Researcher: What surface does this antibody Fv cover on its target, a phage envelope protein from Bacteroidota?

The target sequence is: MFTLDQINATHAKVKSGADFPQYVQDMKQLGVVAYEMYVTDGHARYVGVGQELRSEPVRPPQFIAVHGDKQALEHALSMHQRGQTDYPTFCRQAAEAGVEKWTTRTVELTCTYYDLQGQVLLVEAIPLPAGQ

The starting design is: VH: QVQLVQSGAEVKKPGSSVKVSCKASGGTSSRYFDHWVRQAPGQGLEWMGGIDMTVGITDYNQRFKGRVTITADESTSTAYMELSSLRSEDTAVYYCARSWGLHPILYGMEYWGQGTLVTVSS VL: DIVMTQTPLSLSVTPGQPASISCRSSQSYVNDFGINKLHWYLQKPGQSPQLLIYFASNRASGVPDRFSGSGSGTDFTLKISRVEAEDVGVYYCMQLSKGPDTFGQGTKLEIK

Here is the predicted structure of the unmutated complex.
């Protein structure tokens, strides 16, 4: 059984972007099978075997476009990864592209973007940590 | 493993253009940004620009004043860099290099091509 | 454009001794997650550059643990705890910015 305090402690260890692959492994060791970030209000959902936790919203809710647009999402990701947009701007663009959430799966090592109908818009692979 | 293989060395006259290719093989699970970096003889590294290999969005070093054009063919995993209006100062080794992306960031240039020597002489 | 300034530009080290290379950016650029988008590259004689350190402090795959990076904001340091003959070459820092990416001038490391 994992707790929000354990999740928050694990998140606090992330000091750089290179820590994301290790963060995924640390979450797996806590028993987290998947975690999801909801674009509407920024809350997270953490899923384990027979367990689910939700965090509080971090911003006012925003509308999610009714239909997913993969090309719009890929454009938003490209701009954000080059540093052309900050995280709040990326979230607005993801909402406009119809992204409801993205789900990180700790065993499969994937990050999957879903629309409001549960359709997959994009899957990204998560590498193992350096030295693994 | 990603491997980047560049086209061969070229000798060009001033005022002409050169187009260097960079073909990638291996590793297809991530989003990639392909960079072009040059190095004149005895000089340091100079970033020229790059392209997102999936969506074709480019970013350029304005020092080249629009002389550089970067394109990609995702179906062949090949990026191209064309430098026009060549001058003797453009004599350099031209490298392609590849960063991979994992939301929310783009990583460093982990993979590098072998370099392509372009010599500009009259 | 952000200017990256490396010091020293040349370094001559007795094998087995430590080395330290400084990189200073003209302005701080960090994303919303506190990530320093500064990388270190080594170009050995006659070779293509290779990634050594990414995001200021993370060793790339296959890089020996005698290499370490540190720093934040505008001041960054690459350290080699014990220099070996294979470490000779030119070291470059590079930052990702909202505009063009920028390399430092390079630091040439030689064995004394």
């Amino acid at each position: 059984m994992f707790t929000l305090d354990q999740i928050n402690a694990t998140h606090a260890k992330v000091k750089s972007g290179a820590d994301f692959p290790q963060y995924v492994q640390d979450m797996k060791q806590l028993g987290v099978v998947a975690y999801e970030m909801y674009v509407t209000d920024g809350h997270a959902r953490y899923v384990g075997v027979g367990q689910e936790l939700r965090s509080e919203p971090v911003r006012p809710p925003q509308f999610i476009a009714v239909h997913g647009d993969k090309q719009a999402l890929e454009h938003a990701l490209s701009m954000h990864q080059r540093g052309q947009t900050d995280y709040p701007t990326f979230c607005r663009q993801a909402a406009e592209a119809g992204v409801e959430k993205w789900t990180t799966r700790t065993v499969e090592l994937t990050c999957t973007y879903y629309d409001l109908q549960g359709q997959v818009l994009l899957v990204e692979a998560i590498p193992l940590p350096a030295g693994q | 493993q990603v491997q980047l293989v560049q086209s061969g060395a070229e000798v060009k006259k001033p005022g002409s253009s050169v187009k260097v290719s960079c073909k990638a093989s291996g590793g297809t699970s991530s989003r990639y940004f392909d960079h072009w970096v040059r190095q004149a003889p005895g000089q340091g590294l100079e970033w020229m620009g790059g392209i997102d290999m999936t969506v074709g969005i480019t970013d350029y070093n304005q020092r080249f004043k629009g002389r550089v054009t970067i394109t990609a063919d995702e179906s062949t995993s090949t990026a191209y860099m064309e430098l026009s209006s060549l001058r003797s100062e453009d004599t350099a080794v031209y490298y392609c290099a590849r960063s991979w992306g994992l939301h929310p960031i783009l990583y460093g240039m982990e993979y590098w091509g072998q370099g392509t020597l372009v010599t500009v002489s009259s | 454009d952000i200017v990256m300034t490396q010091t020293p530009l040349s370094l001559s080290v007795t094998p087995g001794q430590p080395a330290s290379i400084s990189c200073r950016s003209s302005q701080s650029y960090v994303n919303d997650f506190g990530i320093n988008k500064l990388h270190w590259y080594l170009q050995k004689p006659g070779q293509s550059p290779q990634l050594l350190i990414y995001f200021a402090s993370n060793r790339a795959s296959g890089v020996p643990d005698r290499f370490s990076g540190s720093g934040s904001g505008t001041d960054f340091t690459l350290k080699i705890s014990r220099v070996e003959a294979e470490d000779v070459g030119v070291y470059y820092c590079m930052q990702l910015s909202k505009g063009p990416d920028t390399f430092g001038q390079g630091t040439k490391l030689e064995i004394k």

Modeller: It covers the target helix carrying Glu74, Gln81 and Arg82, the nearby aromatics Tyr87 and Phe90, and patches around Phe20 and Pro127. Binder residues carry a VH or VL label, and numbering is sequential along each chain. All structures and binding effects here are inferred by computation, not observed.

Researcher: What does the first trial, VH Trp100Tyr, do?

Modeller: It is predicted to stabilize the complex, and becomes the parent for what follows. The CDR-H3 tryptophan rests against target Pro127, while the smaller tyrosine holds no consistent contact here, so the contacts don't explain the gain.

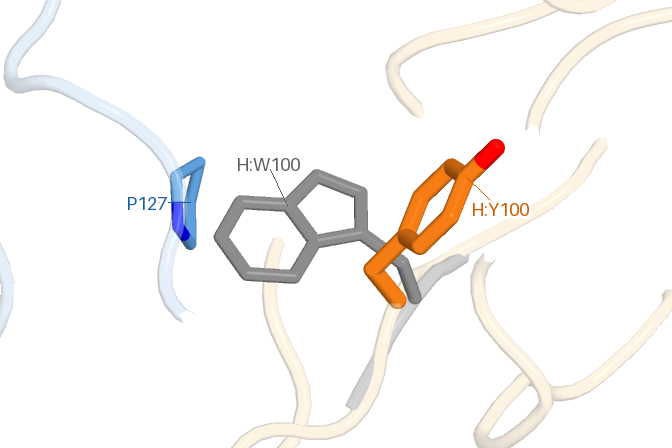
VH Trp100Tyr beside target Pro127, with the old side chain gray, the new one orange and the target blue. Here and below, any dashes link polar atoms that lie close in one sampled model; only those that persist from model to model count as bonds in the text.

Researcher: And VH Gly101His with VL Tyr54His?

Modeller: A large predicted loss, so the parent stays. VH Gly101 in CDR-H3 only grazes target Gln81 and Glu124, whereas histidine packs against Gln81 and hydrogen-bonds to it. The VL framework mutation removes packing and a hydrogen bond with target Asp19. Either mutation could be responsible.

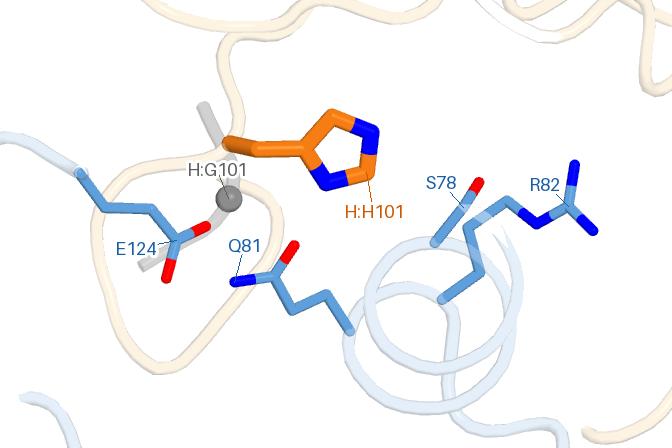
VH Gly101His with target Ser78, Gln81, Arg82 and Glu124.

Researcher: What about VH Gly101Lys alone?

Modeller: It is predicted to destabilize the complex greatly, and is dropped. No reliable binding arrangement emerges, so new contacts can't be described. Perhaps there is little room beside target Gln81, or the loop needs glycine's backbone freedom.

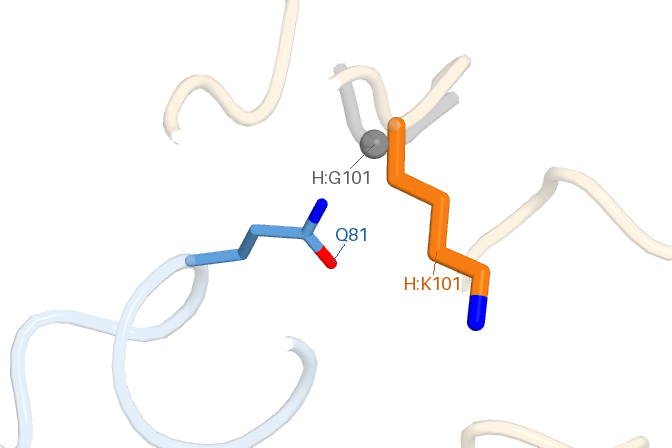
VH Gly101Lys with target Gln81.

Researcher: How do VH Asp59Leu and VH Gly101Ala fare together?

Modeller: They give a large predicted loss and are discarded. The binder's placement is uncertain, but leucine cannot keep the salt bridge from CDR-H2 Asp59 to target Arg82. That cost can't be separated from any due to alanine.

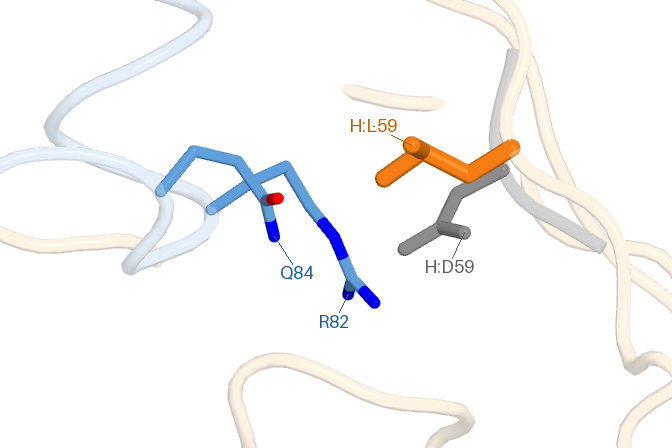
VH Asp59Leu with target Arg82 and Gln84.

Researcher: And VH Val55His with VH Gly101Glu?

Modeller: The predicted loss is again large, and the parent stands. VH Val55 in CDR-H2 lies against target Glu74, but the mutant has no dependable structure to compare. Replacing the glycine may be the problem, although this trial doesn't isolate it.

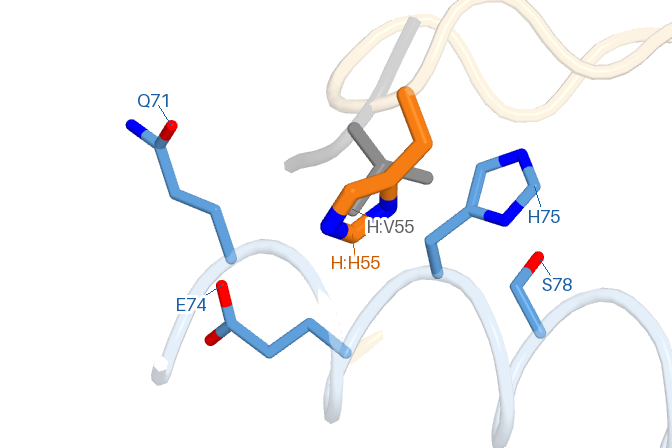
VH Val55His with target Gln71, Glu74, His75 and Ser78.

Researcher: What happens with VH Thr54Ser and VH Leu102Phe?

Modeller: A predicted gain, and both enter the parent. In CDR-H3, leucine touches target Phe20, Pro21 and Ile126; phenylalanine meets Phe20, Cys111, Ile126 and Pro127. In CDR-H2, threonine brushes target Glu74, while serine makes no lasting contact. VH Ser30 also gains a hydrogen bond to the target's Ala125 backbone. The ring plausibly fills this hydrophobic patch better, though neither mutation is tested alone.

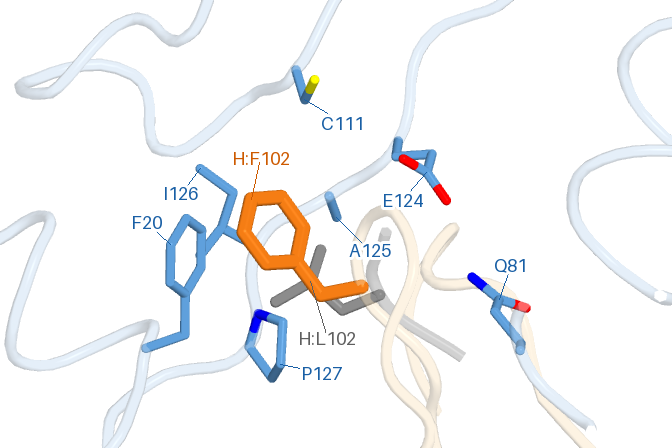
VH Leu102Phe with target Phe20, Cys111, Ile126 and Pro127.

Researcher: What does VL Ser97Lys do?

Modeller: It is predicted to destabilize the complex strongly, and isn't kept. Both side chains at this CDR-L3 position only skim target Arg82. Elsewhere, hydrogen bonds disappear from VH Ser30 to target Ala125, and from VH Tyr107 and VL Tyr54 to target Asp19, though VL gains packing at target Gly17 and Ala18. A positive charge near Arg82 may shift the fit.

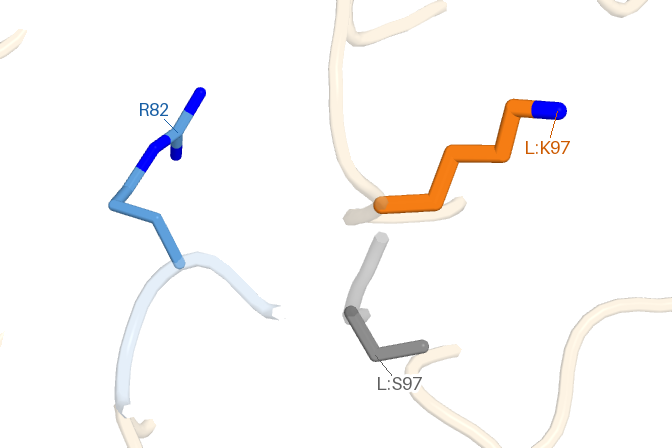
VL Ser97Lys with target Arg82.

Researcher: And VH Pro104Leu?

Modeller: A large predicted gain makes this the new parent. The CDR-H3 proline hardly reaches target His80 and Gln81, whereas leucine nestles against His80, Tyr87 and Phe90. Its branched nonpolar side chain probably suits those rings, and removing proline may let the loop settle. VH Arg31 gains a salt bridge to target Glu124, and VL Asp32 a hydrogen bond to target His80, while VH Ser30 and VH Tyr107 lose their hydrogen bonds.

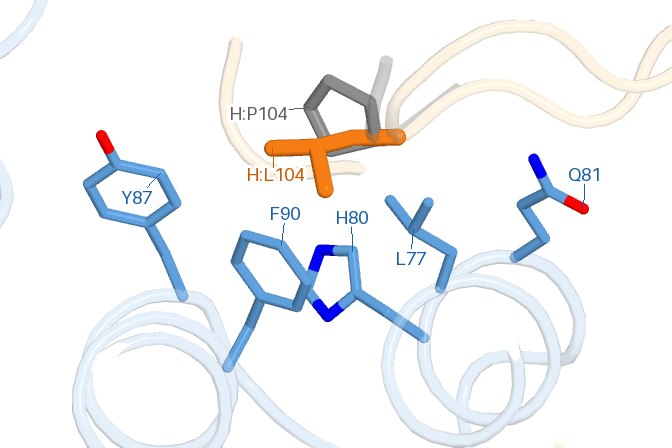
VH Pro104Leu with target His80, Gln81, Tyr87 and Phe90.

Researcher: How does VL Asp32Tyr compare?

Modeller: Predicted stability is about the same, so aspartate stays. This CDR-L1 position keeps its packing on target Tyr87 but loses the hydrogen bond to His80. New contacts elsewhere, including VH Tyr107 with target Asp19, may compensate.

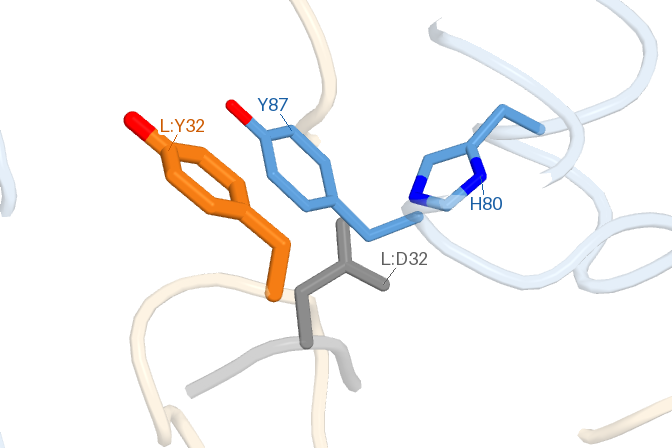
VL Asp32Tyr with target His80 and Tyr87.

Researcher: What about VH Arg31Tyr?

Modeller: The prediction is essentially unchanged, and the parent is retained. CDR-H1 trades its salt bridge with target Glu124 for a hydrogen bond to Glu74 and packing on Glu74 and Leu122, apparently an even exchange.

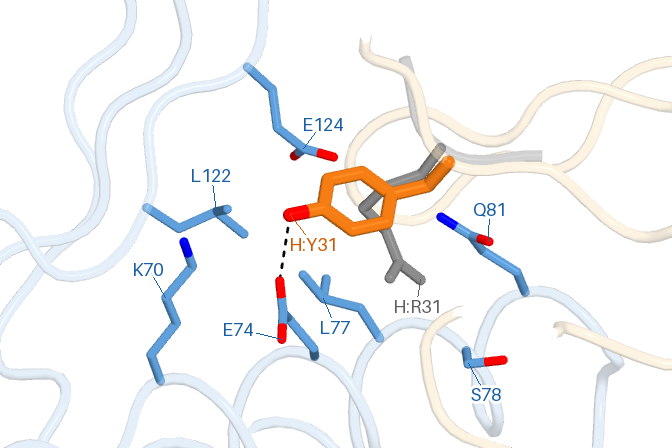
VH Arg31Tyr with target Glu74, Leu122 and Glu124.

Researcher: And VH Ile105Phe?

Modeller: It is predicted to be roughly neutral, and isn't carried forward. The CDR-H3 isoleucine lies on target Gly17; phenylalanine instead meets Phe20, with a backbone hydrogen bond to Gln81. Either hydrophobic residue seems acceptable.

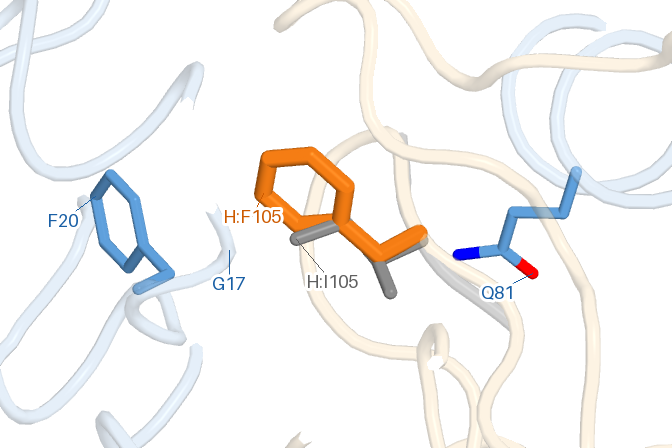
VH Ile105Phe with target Gly17, Phe20 and Gln81.

Researcher: What comes of VH Ile105Arg with VL Asn58Tyr?

Modeller: The pair is predicted to destabilize the complex, and is set aside. Arginine contacts target Phe20 instead of Gly17. In CDR-L2, asparagine hydrogen-bonds to target Ser16 and touches Ala18; tyrosine spreads over Gly17 to Asp19, adding hydrogen bonds there. However, the VH Arg31 salt bridge is lost. Charge beside the nonpolar Phe20 may be costly, but either mutation could be at fault.

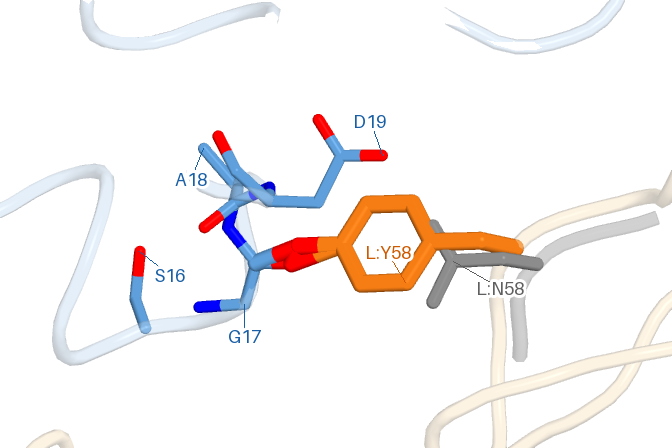
VL Asn58Tyr with target Ser16, Gly17, Ala18 and Asp19.

Researcher: And VH Ile57Asp with VL Asp32Val?

Modeller: There is little predicted difference, so neither is adopted. In CDR-H2, isoleucine covers target His75 and Met79; aspartate leaves Met79 but hydrogen-bonds to His75 and Ser78. The VL valine replaces a hydrogen bond to target His80 with packing, and still touches Tyr87. Both sites may be tolerant, or their effects may cancel.

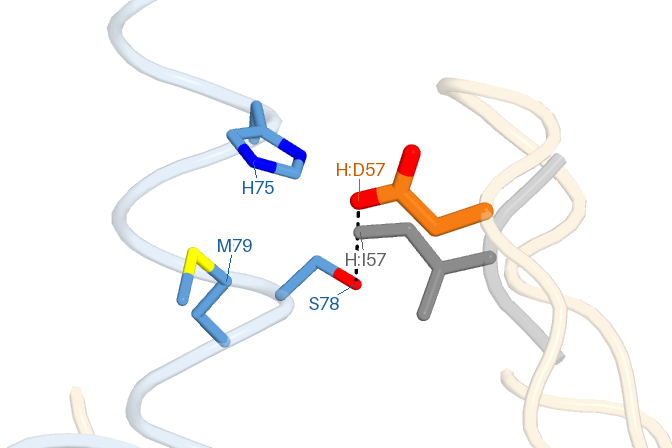
VH Ile57Asp with target His75, Ser78 and Met79.

Researcher: How does VH Gly101Tyr fare?

Modeller: It brings a predicted loss, so glycine remains. Tyrosine presses on target Gln81, which glycine scarcely touches. Although some contacts form elsewhere, VL Lys98 loses its backbone hydrogen bond to target Gln84, and VL packing at target Ser16 and Ala18 is reduced. The added bulk may displace VL.

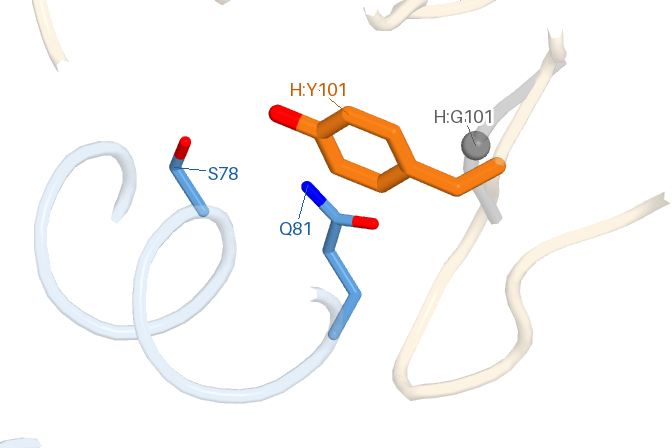
VH Gly101Tyr with target Ser78 and Gln81.

Researcher: What about VH Phe102Gln with VH Leu106Thr?

Modeller: Together they are predicted to destabilize the complex, and the parent stays. Of the broad target patch under phenylalanine, glutamine retains only Ile126. Threonine, also in CDR-H3, swaps leucine's packing on target Gln81 for a hydrogen bond to its backbone, and the VH Arg31 salt bridge disappears. Reduced hydrophobic packing is a likely cause, though each mutation's share is unknown.

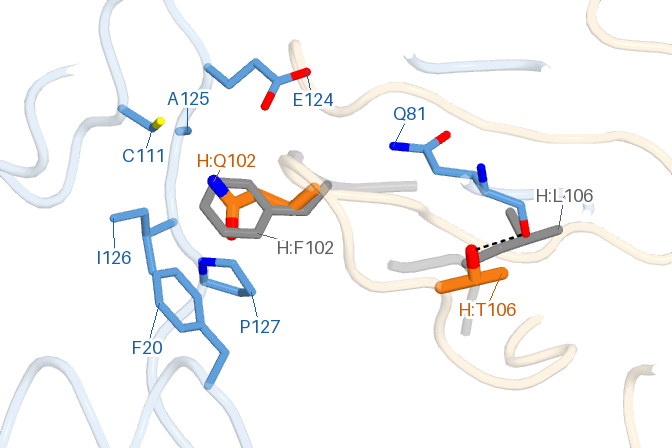
VH Phe102Gln and VH Leu106Thr with target Phe20, Gln81, Cys111, Ile126 and Pro127.

Researcher: Which design comes out best overall?

Modeller: The one carrying VH Thr54Ser, Trp100Tyr, Leu102Phe and Pro104Leu, with VL unchanged. It shows a large predicted gain over the start, and its interface is modelled with confidence.

Its sequence is: VH: QVQLVQSGAEVKKPGSSVKVSCKASGGTSSRYFDHWVRQAPGQGLEWMGGIDMSVGITDYNQRFKGRVTITADESTSTAYMELSSLRSEDTAVYYCARSYGFHLILYGMEYWGQGTLVTVSS VL: DIVMTQTPLSLSVTPGQPASISCRSSQSYVNDFGINKLHWYLQKPGQSPQLLIYFASNRASGVPDRFSGSGSGTDFTLKISRVEAEDVGVYYCMQLSKGPDTFGQGTKLEIK

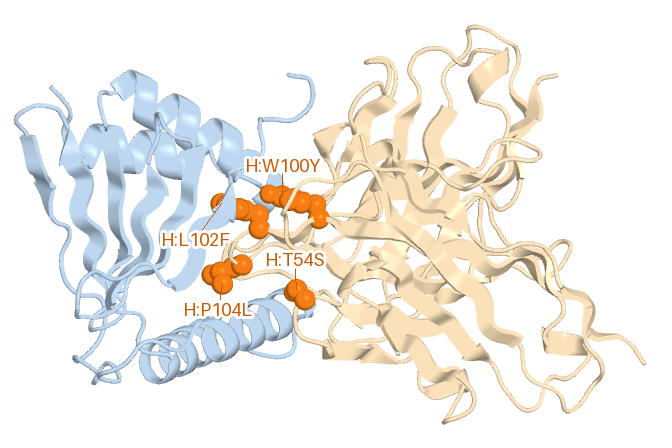
The whole final complex, with the target pale blue, the binder pale orange and side chains that differ from the start as orange spheres.

Researcher: So what does this target want from a binder?

Modeller: The predictions favor hydrophobic CDR-H3 side chains: leucine at VH 104 against target His80, Tyr87 and Phe90, and probably phenylalanine at VH 102 against target Phe20, Cys111 and Ile126. They also prefer tyrosine to tryptophan at VH 100. In the modelled interface, VH His103 hydrogen-bonds to target Trp102 and Tyr113, VH Leu106 covers target Gln81, and VH Asp59 and VL Asp101 pair with target Arg82, though no trial isolates these roles. VH 31 and VL 32 tolerate tyrosine, and VH 105 phenylalanine, without predicted benefit.

The predictions favor keeping glycine at VH 101, since every design replacing it fares worse. They disfavor lysine at VL 97 near target Arg82 and, less certainly because the mutations come in pairs, removing the acid at VH 59 or putting polar or charged side chains at VH 102, 105 and 106.